Q: How can an antibody grip a site where nonpolar side chains lie among charged groups and exposed backbone? The target is a DOMON-like domain-containing protein from Synechococcales: MARHPVMVRQVCPLVPFSPDASPTLLASAEFVWEEHNTLELSFSLRPTQLGQQLPMLDFMDTAPGSSQGSGQRLDGLWEHTCFEAFFAQPNQDRYWELNVSPTGDWNLYRFESYRTDRVREQTPKPMIHWQSSKRDCRCTIVLSLDPWWTPVQLPELAISMVLKDSHNDLSYWALSHHGNEPDFHDRRAFLSA

The starting binder is this antibody Fv: VH: EVQLVQSGAEVKKPGSSVKVSCKASGGTSSYDLFSWVRQAPGQGLEWMGGILPGFDLTNYAQKFQGRVTITADESTSTAYMELSSLRSEDTAVYYCAREVNVGEESAIWGQGTLVTVSS VL: NFMLTQPHSVSESPGKTVTISCTRSSGSIEKNQVYWYQQRPGSAPTTVIYRYDKRPSGVPDRFSGSIDSSSNSASLTISGLKTEDEADYYCQSSKLFIQHLVFGGGTKLTVL

Co-folded model of the target and the binder:
């Protein structure tokens, strides 16, 4: 833990659903659970080999109506490159899904149970900071969970991303995978911190 | 195929340090997890810590925090474990174990390295 | 932190079936992969089950793994017991982002 207000800090590898024998990307996320009901996420992509460039990823292929820096609250972000977090109170079926695109568009959904009763949670826009180069990318997100996250406690947390390449192929990256298909909503992947 | 070959047995005095190496013969992947596990005479397996070299991420069991340092050299496919301030109860066989693509494949184990701590 | 509890010893006759339990004290057995290792006297451990129920190449299909979420436990089942199965068996699971590992206390299997 780096600072007094930080409750938990953890860096986690994100693994692709059907890994190749020789992956070309390193994907990771850092989460920070802070005082005042705050979740910080930092997604990182870099090449596995030093000096290489990132694979041909299409970070600008986003939902219709999106533009760089727009910060719109949009549905369907997961059909393009999308950074995601899922979190729930321990031992509760209800959970939330955060989606953030490289263009700064976002959404936060609440589900009452597995993929059921989806609604948009009432929340202010998270802080989103996107940095990219040919050699690495980073997306930092700061989300306040007030006032809807009660009791104030560390979530069960899943972290994932969808990456869309220049050939329009999607790949699915997560802390863990538990089924025969990518399924980020699978509660088995929500790890207890 | 893939094997883990550890450095040879060592005899150490209390208060000294030991560094054990573990070389993977088939090369390594950035998503490999290397773990160090020890076994005192007549006792069970005890996890000491591990490293994901591609991410430069290390974790240690609380019992060993402050005394153990785990490192890796990807260019030589070798992981290292250094244990300092040795005591007689640190006498054990020290194993490395490698899990390729962490969470996806079975672990393979090195042959073990006997470290004896005596005065 | 959590613990994995195994019986200290089990015994059974050749040709019979034995089940070794591994109970997790906190956190869900379903959320963290379970591995089983066999260790013969004087030898390094070898993996007999990974990812709950999968066998590495070369491990006979008479070895199987399972979990029971209601009791928060995993089981190693060995059918058609052979004298060569006499060994210590350890379960292993993890916590938090697959980097913090815990071993069970081990079970000595005697084949009579």

A: It has to cover the greasy surfaces without stranding polar groups. Every structure and outcome here is a computed prediction about the interface, not a measurement. HC and LC mark the binder's heavy and light chains, each numbered sequentially, and unprefixed residues are the target's. Each mutant is compared with the baseline, the best design so far.

Q: HC Ser30 in CDR-H1 touches Leu26, and HC Leu57 in CDR-H2 touches Val11. Would you estimate that HC Ser30→Val/HC Leu57→Ile strengthens, weakens or preserves binding?

A: Strengthens, by this estimate, and both mutations enter the baseline. Each keeps its partner, while HC Val102 gains Pro19 and HC Tyr31 loses some contacts. Valine may suit nonpolar Leu26 better than serine does, but this mutant cannot separate the two changes.

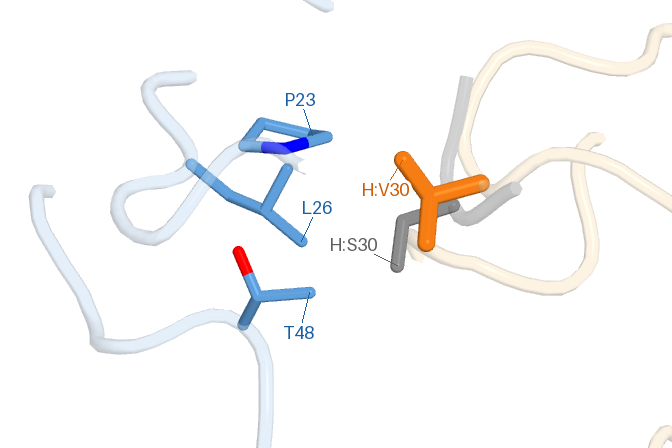
HC Ser30→Val beside Pro23, Leu26 and Thr48, with the old side chain gray, the new one orange and target residues blue. Here and below, any dashes link polar atoms that lie close in one sampled model; only those that persist from model to model count as bonds in the text.

Q: LC Ile98 in CDR-L3 has no lasting contact with the target. Any binding benefit from LC Ile98→Asn?

A: Yes, a large predicted benefit, so it joins the baseline. The asparagine only grazes Leu191, but neighboring LC Phe97 gains contact with Ser192 and Ala193, including a backbone hydrogen bond to Ser192. The effect is probably indirect, through the loop's shape.

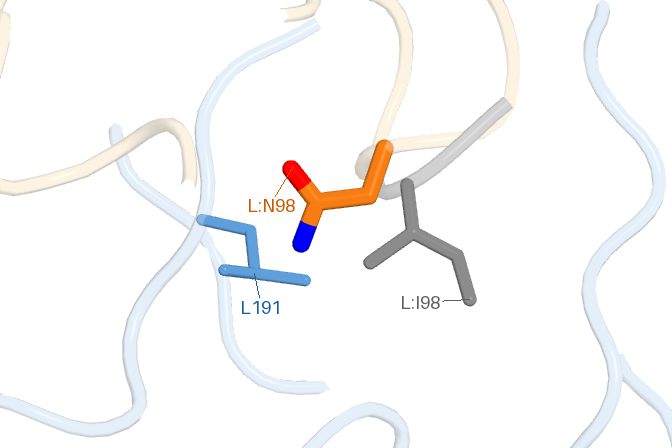
LC Ile98→Asn near Leu191.

Q: HC Asn59 in CDR-H2 hydrogen-bonds to Gln10. Does the HC Asn59→Val mutant bind less well than the baseline?

A: No, about as well in the prediction, so the baseline stands. Valine cannot make that bond and hardly reaches Gln10. Perhaps water compensates for the lost partner.

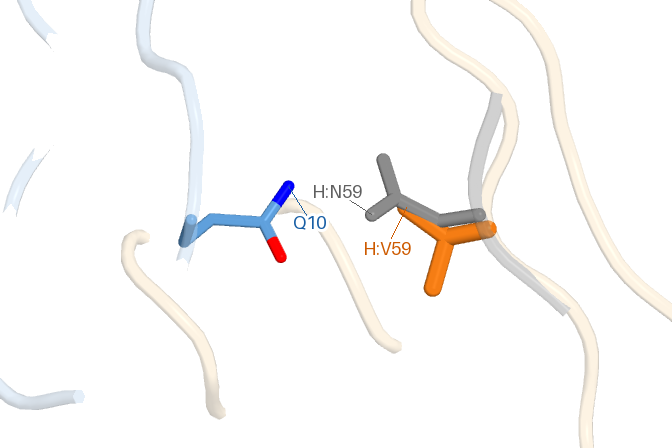
HC Asn59→Val near Gln10.

Q: LC Leu96 in CDR-L3 rests against Gln10 and Ala193. How does LC Leu96→Gly compare?

A: It probably matches the baseline and is not kept. Glycine gives up the packing but forms a backbone hydrogen bond with Ala193, which may offset the loss.

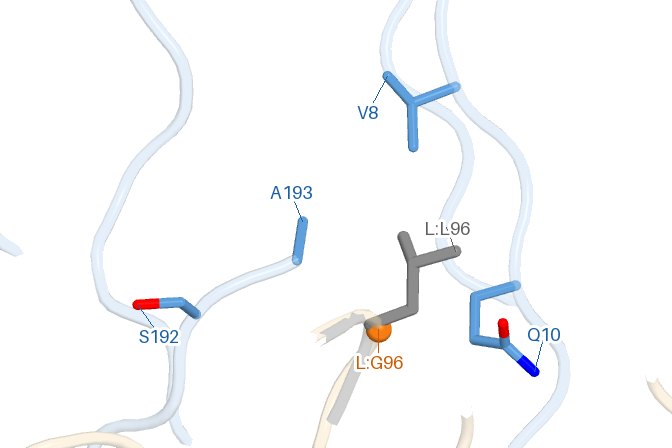
LC Leu96→Gly with Val8, Gln10, Ser192 and Ala193.

Q: HC Tyr31 in CDR-H1 lies against Val15 and Pro16. What is your estimate for HC Tyr31→His?

A: Binding is preserved, by this estimate, and tyrosine stays. Histidine holds Val15 but loses Pro16, while HC Asn101 picks up Val15. A smaller ring seems sufficient.

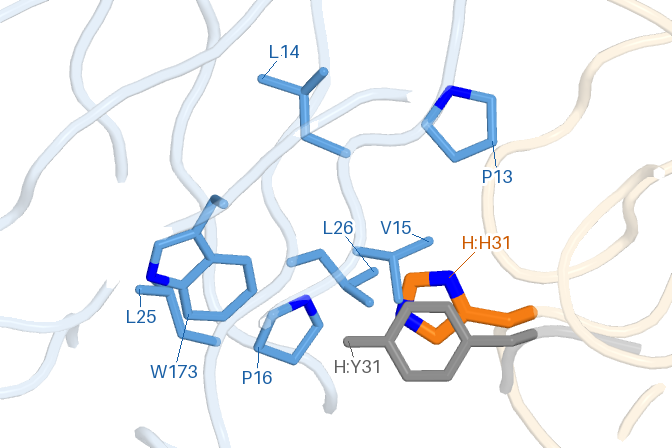
HC Tyr31→His among Pro13, Val15, Pro16 and Leu26.

Q: LC Phe97 contacts Gln10, Cys12, Phe31, Leu157, Leu175, Leu191, Ser192 and Ala193. Any benefit from LC Phe97→Ile?

A: None. It's a predicted liability and is dropped. Isoleucine retains Cys12, Phe31, Leu175 and Leu191 but loses the others, along with the backbone bond to Ser192. The larger, flat ring likely fills this hydrophobic pocket more completely.

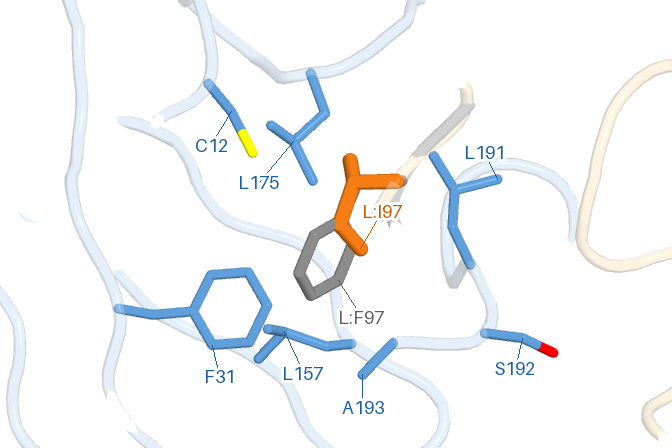
LC Phe97→Ile among Cys12, Phe31, Leu157, Leu175 and Leu191.

Q: Back at the leucine touching Gln10 and Ala193, does LC Leu96→Thr bind less well?

A: No, it is expected to bind just as well, and the baseline is unchanged. Threonine keeps both partners and adds a backbone bond to Ala193. Together with glycine, it suggests a permissive position.

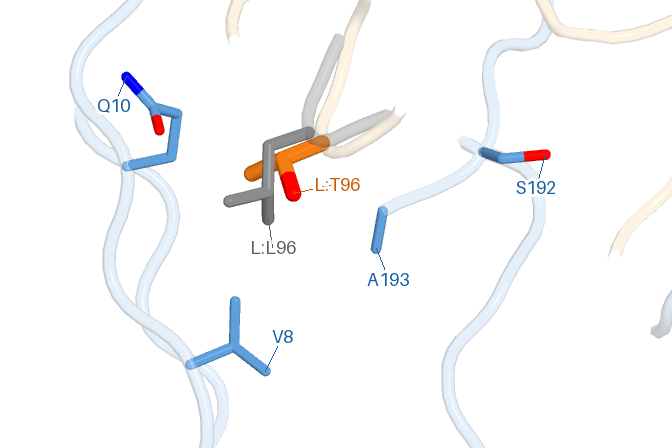
LC Leu96→Thr with Val8, Gln10, Ser192 and Ala193.

Q: LC Gln99 in CDR-L3 leans on Gln10. Evaluate LC Gln99→Phe against the baseline.

A: It probably underperforms by a wide margin, so glutamine remains. The ring only brushes Gln10 and Val11. Meanwhile HC Asn59 loses its bond to Gln10, HC Ile57 loses Cys12 and HC Val102 loses Val15. A rigid, bulky group may fit poorly beside this strand and disturb the heavy chain's seating.

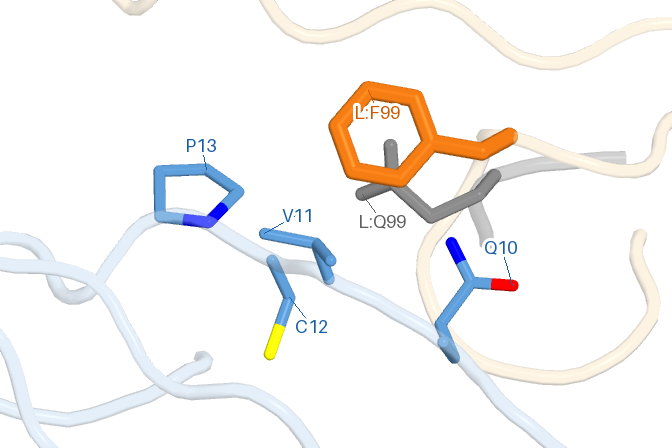
LC Gln99→Phe along Gln10, Val11, Cys12 and Pro13.

Q: LC Lys95 skims Ser192 and Ala193, and LC Leu96 still meets Gln10 and Ala193. Does LC Lys95→Glu/LC Leu96→Gly strengthen, weaken or preserve binding?

A: Weakens it greatly, by this estimate, and neither is kept. Both new residues make only glancing contact, and HC Asn59 loses its bond to Gln10. Since glycine alone is tolerated, suspicion falls on the glutamate or the combination. Its negative charge may be repelled by Glu156 or by the end of the modelled chain at Ala193.

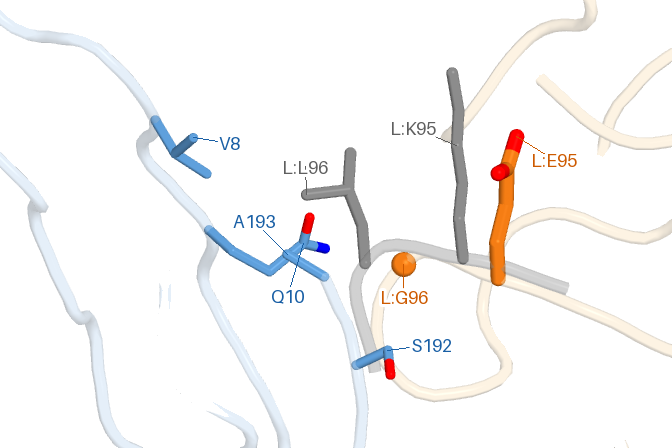
LC Lys95→Glu/LC Leu96→Gly with Val8, Gln10, Ser192 and Ala193.

Q: LC Ser28 in CDR-L1 has no consistent target partner. Any benefit from LC Ser28→Thr?

A: No predicted benefit, no harm, and serine stays. Threonine finds no partner either, so its extra methyl group presumably goes unused.

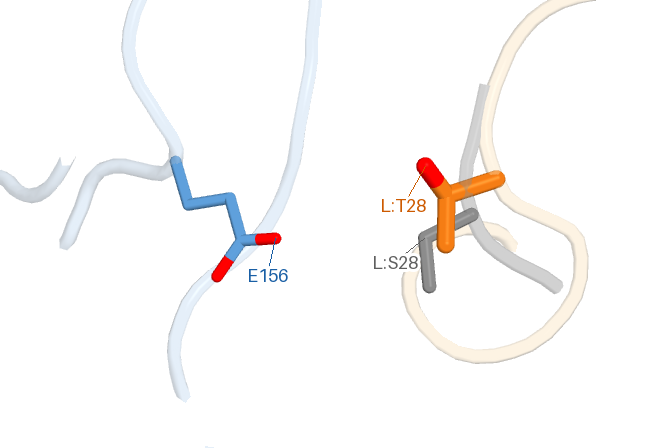
LC Ser28→Thr shown with Glu156.

Q: HC Ile57 sits against Val11 and Cys12. Does HC Ile57→Asn bind less well?

A: No, about equally in the model, so isoleucine remains. Asparagine keeps Val11 and loses Cys12, while HC Glu104 gains a hydrogen bond to Ser176. A nonpolar side chain appears optional here.

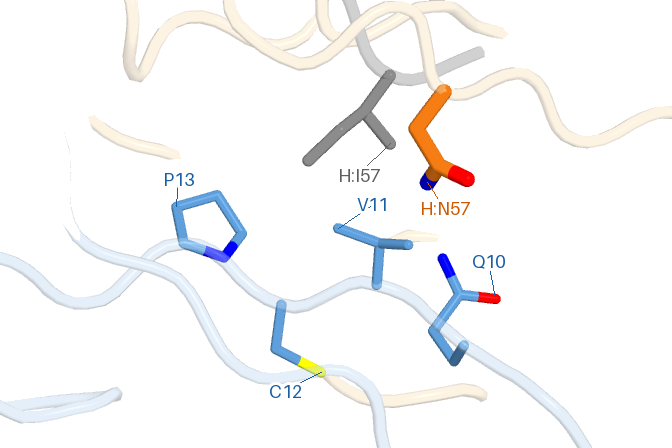
HC Ile57→Asn along Gln10, Val11, Cys12 and Pro13.

Q: At that same spot, how does restoring the starting residue with HC Ile57→Leu compare?

A: It probably matches the baseline, which stands. Leucine touches Val11 and trades Cys12 for Pro13. This suggests that HC Val30 supplies the gain in the first mutant, although the background now differs.

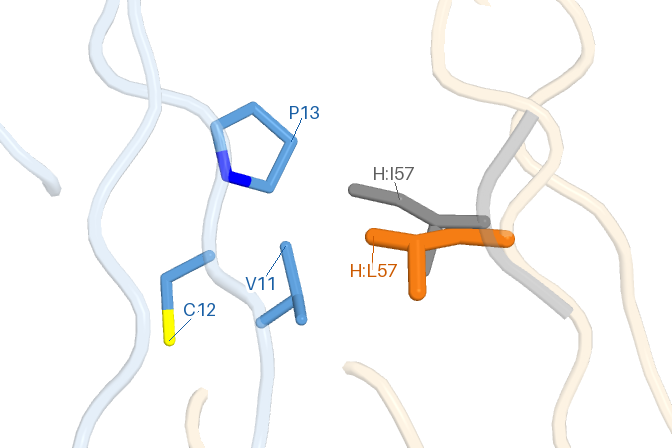
HC Ile57→Leu beside Val11, Cys12 and Pro13.

Q: HC Val102 in CDR-H3 contacts Val15 and Pro19, while LC Lys95 skims Ser192 and Ala193. Your estimate for HC Val102→Tyr/LC Lys95→Thr?

A: It preserves binding, by this estimate, and is not adopted. Tyrosine lies against Pro13 and Val15 and hydrogen-bonds to the backbone of Pro13 and Leu175, while threonine remains peripheral. The new bonds may only repay the cost of shedding water and leaving Pro19, though the two mutations could also offset each other.

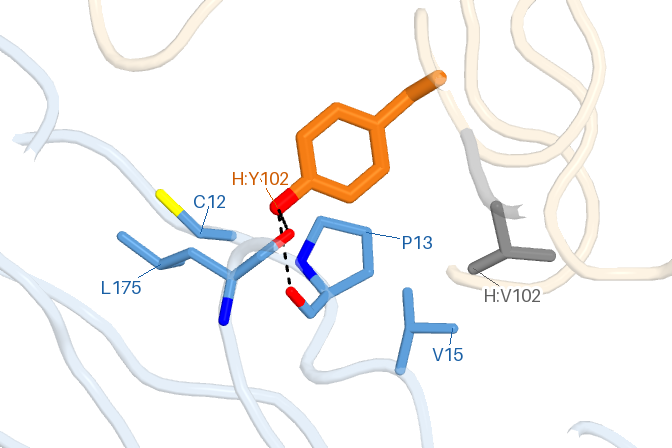
HC Val102→Tyr with Cys12, Pro13, Val15 and Leu175, the old binder overlaid on the new pose.

Q: LC Lys31 in CDR-L1 forms a salt bridge with Glu156, touches Leu191 and bonds to the backbone of Arg187, close to that residue's positive charge. With HC Val102 again on Val15 and Pro19, any benefit from HC Val102→Trp/LC Lys31→His?

A: Neither benefit nor harm is predicted, so the baseline holds. Tryptophan meets Pro13 and Val15 and bonds to the Leu175 backbone. Histidine hydrogen-bonds to Glu156 and the backbone of Arg187, Phe190 and Ser192. These bonds, and less repulsion from Arg187, might balance the lost salt bridge.

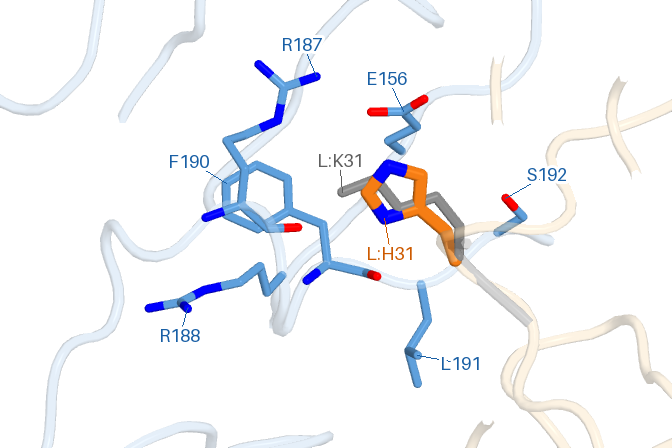
LC Lys31→His among Glu156, Arg187, Phe190, Leu191 and Ser192.

Q: Does LC Lys95→Leu, at the fringe of Ser192 and Ala193, bind less well?

A: No, just as well by the computation, and it is not carried forward. Leucine is equally peripheral, and LC Asn32 loses a hydrogen bond to Ser192. The positive charge seems dispensable, so the glutamate mutant more likely suffers from adding an acid than from losing lysine.

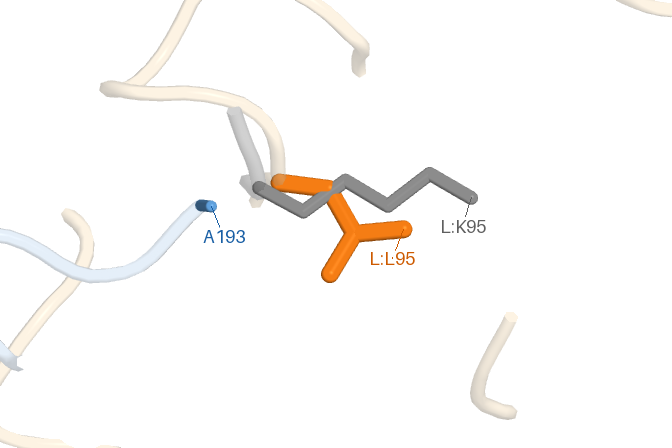
LC Lys95→Leu near Ala193.

Q: HC Asn101 in CDR-H3 makes faint contact with Pro13 and Val15. Evaluate HC Asn101→Leu.

A: It probably outperforms the baseline, and it replaces it. Leucine settles against both residues, while HC Tyr31 gains Leu26, HC Ile57 gains Pro13 and LC Gln99 gains Cys12. A hydrocarbon side chain likely covers this nonpolar patch better than an amide can.

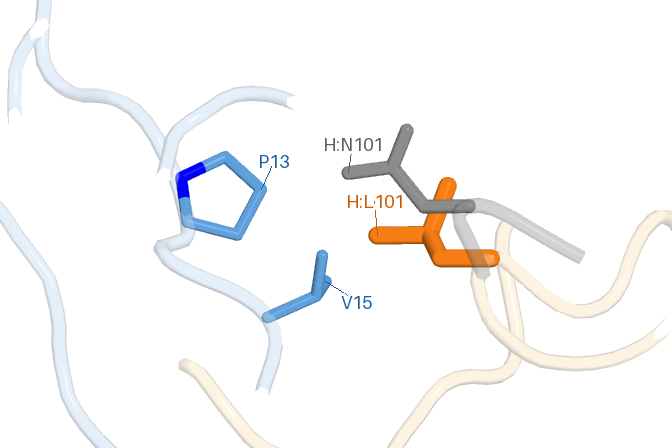
HC Asn101→Leu beside Pro13 and Val15.

Q: Which design comes out best overall?

A: The one carrying HC Ser30→Val/HC Leu57→Ile/HC Asn101→Leu/LC Ile98→Asn. It is predicted to bind far better than the start, with a confidently modelled interface. Its sequence is: VH: EVQLVQSGAEVKKPGSSVKVSCKASGGTSVYDLFSWVRQAPGQGLEWMGGILPGFDITNYAQKFQGRVTITADESTSTAYMELSSLRSEDTAVYYCAREVLVGEESAIWGQGTLVTVSS VL: NFMLTQPHSVSESPGKTVTISCTRSSGSIEKNQVYWYQQRPGSAPTTVIYRYDKRPSGVPDRFSGSIDSSSNSASLTISGLKTEDEADYYCQSSKLFNQHLVFGGGTKLTVL

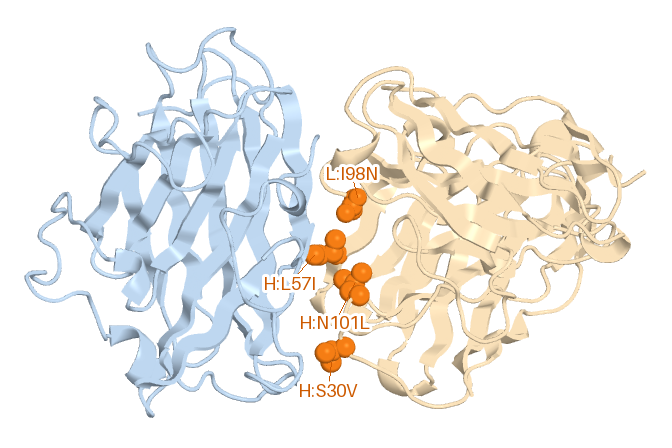
The whole final complex, with the target pale blue, the binder pale orange and side chains that differ from the start as orange spheres.

Q: What does this target want from a binder?

A: The predictions favor an interface anchored by CDR-L3. That means phenylalanine at LC 97 for the pocket around Phe31, Leu175 and Leu191, asparagine over isoleucine at LC 98, and a flexible, polar glutamine at LC 99 beside Gln10. On the heavy chain they favor nonpolar cover, with leucine at HC 101 over Pro13 and Val15 and probably valine at HC 30 against Leu26.

They tolerate the substitutions tried singly at HC 31, 57 and 59 and at LC 28 and 96, and extra hydrogen bonds do not reliably help. They disfavor shrinking LC Phe97 to isoleucine, putting a bulky ring at LC 99, and placing an acid at LC 95, at least next to glycine at LC 96.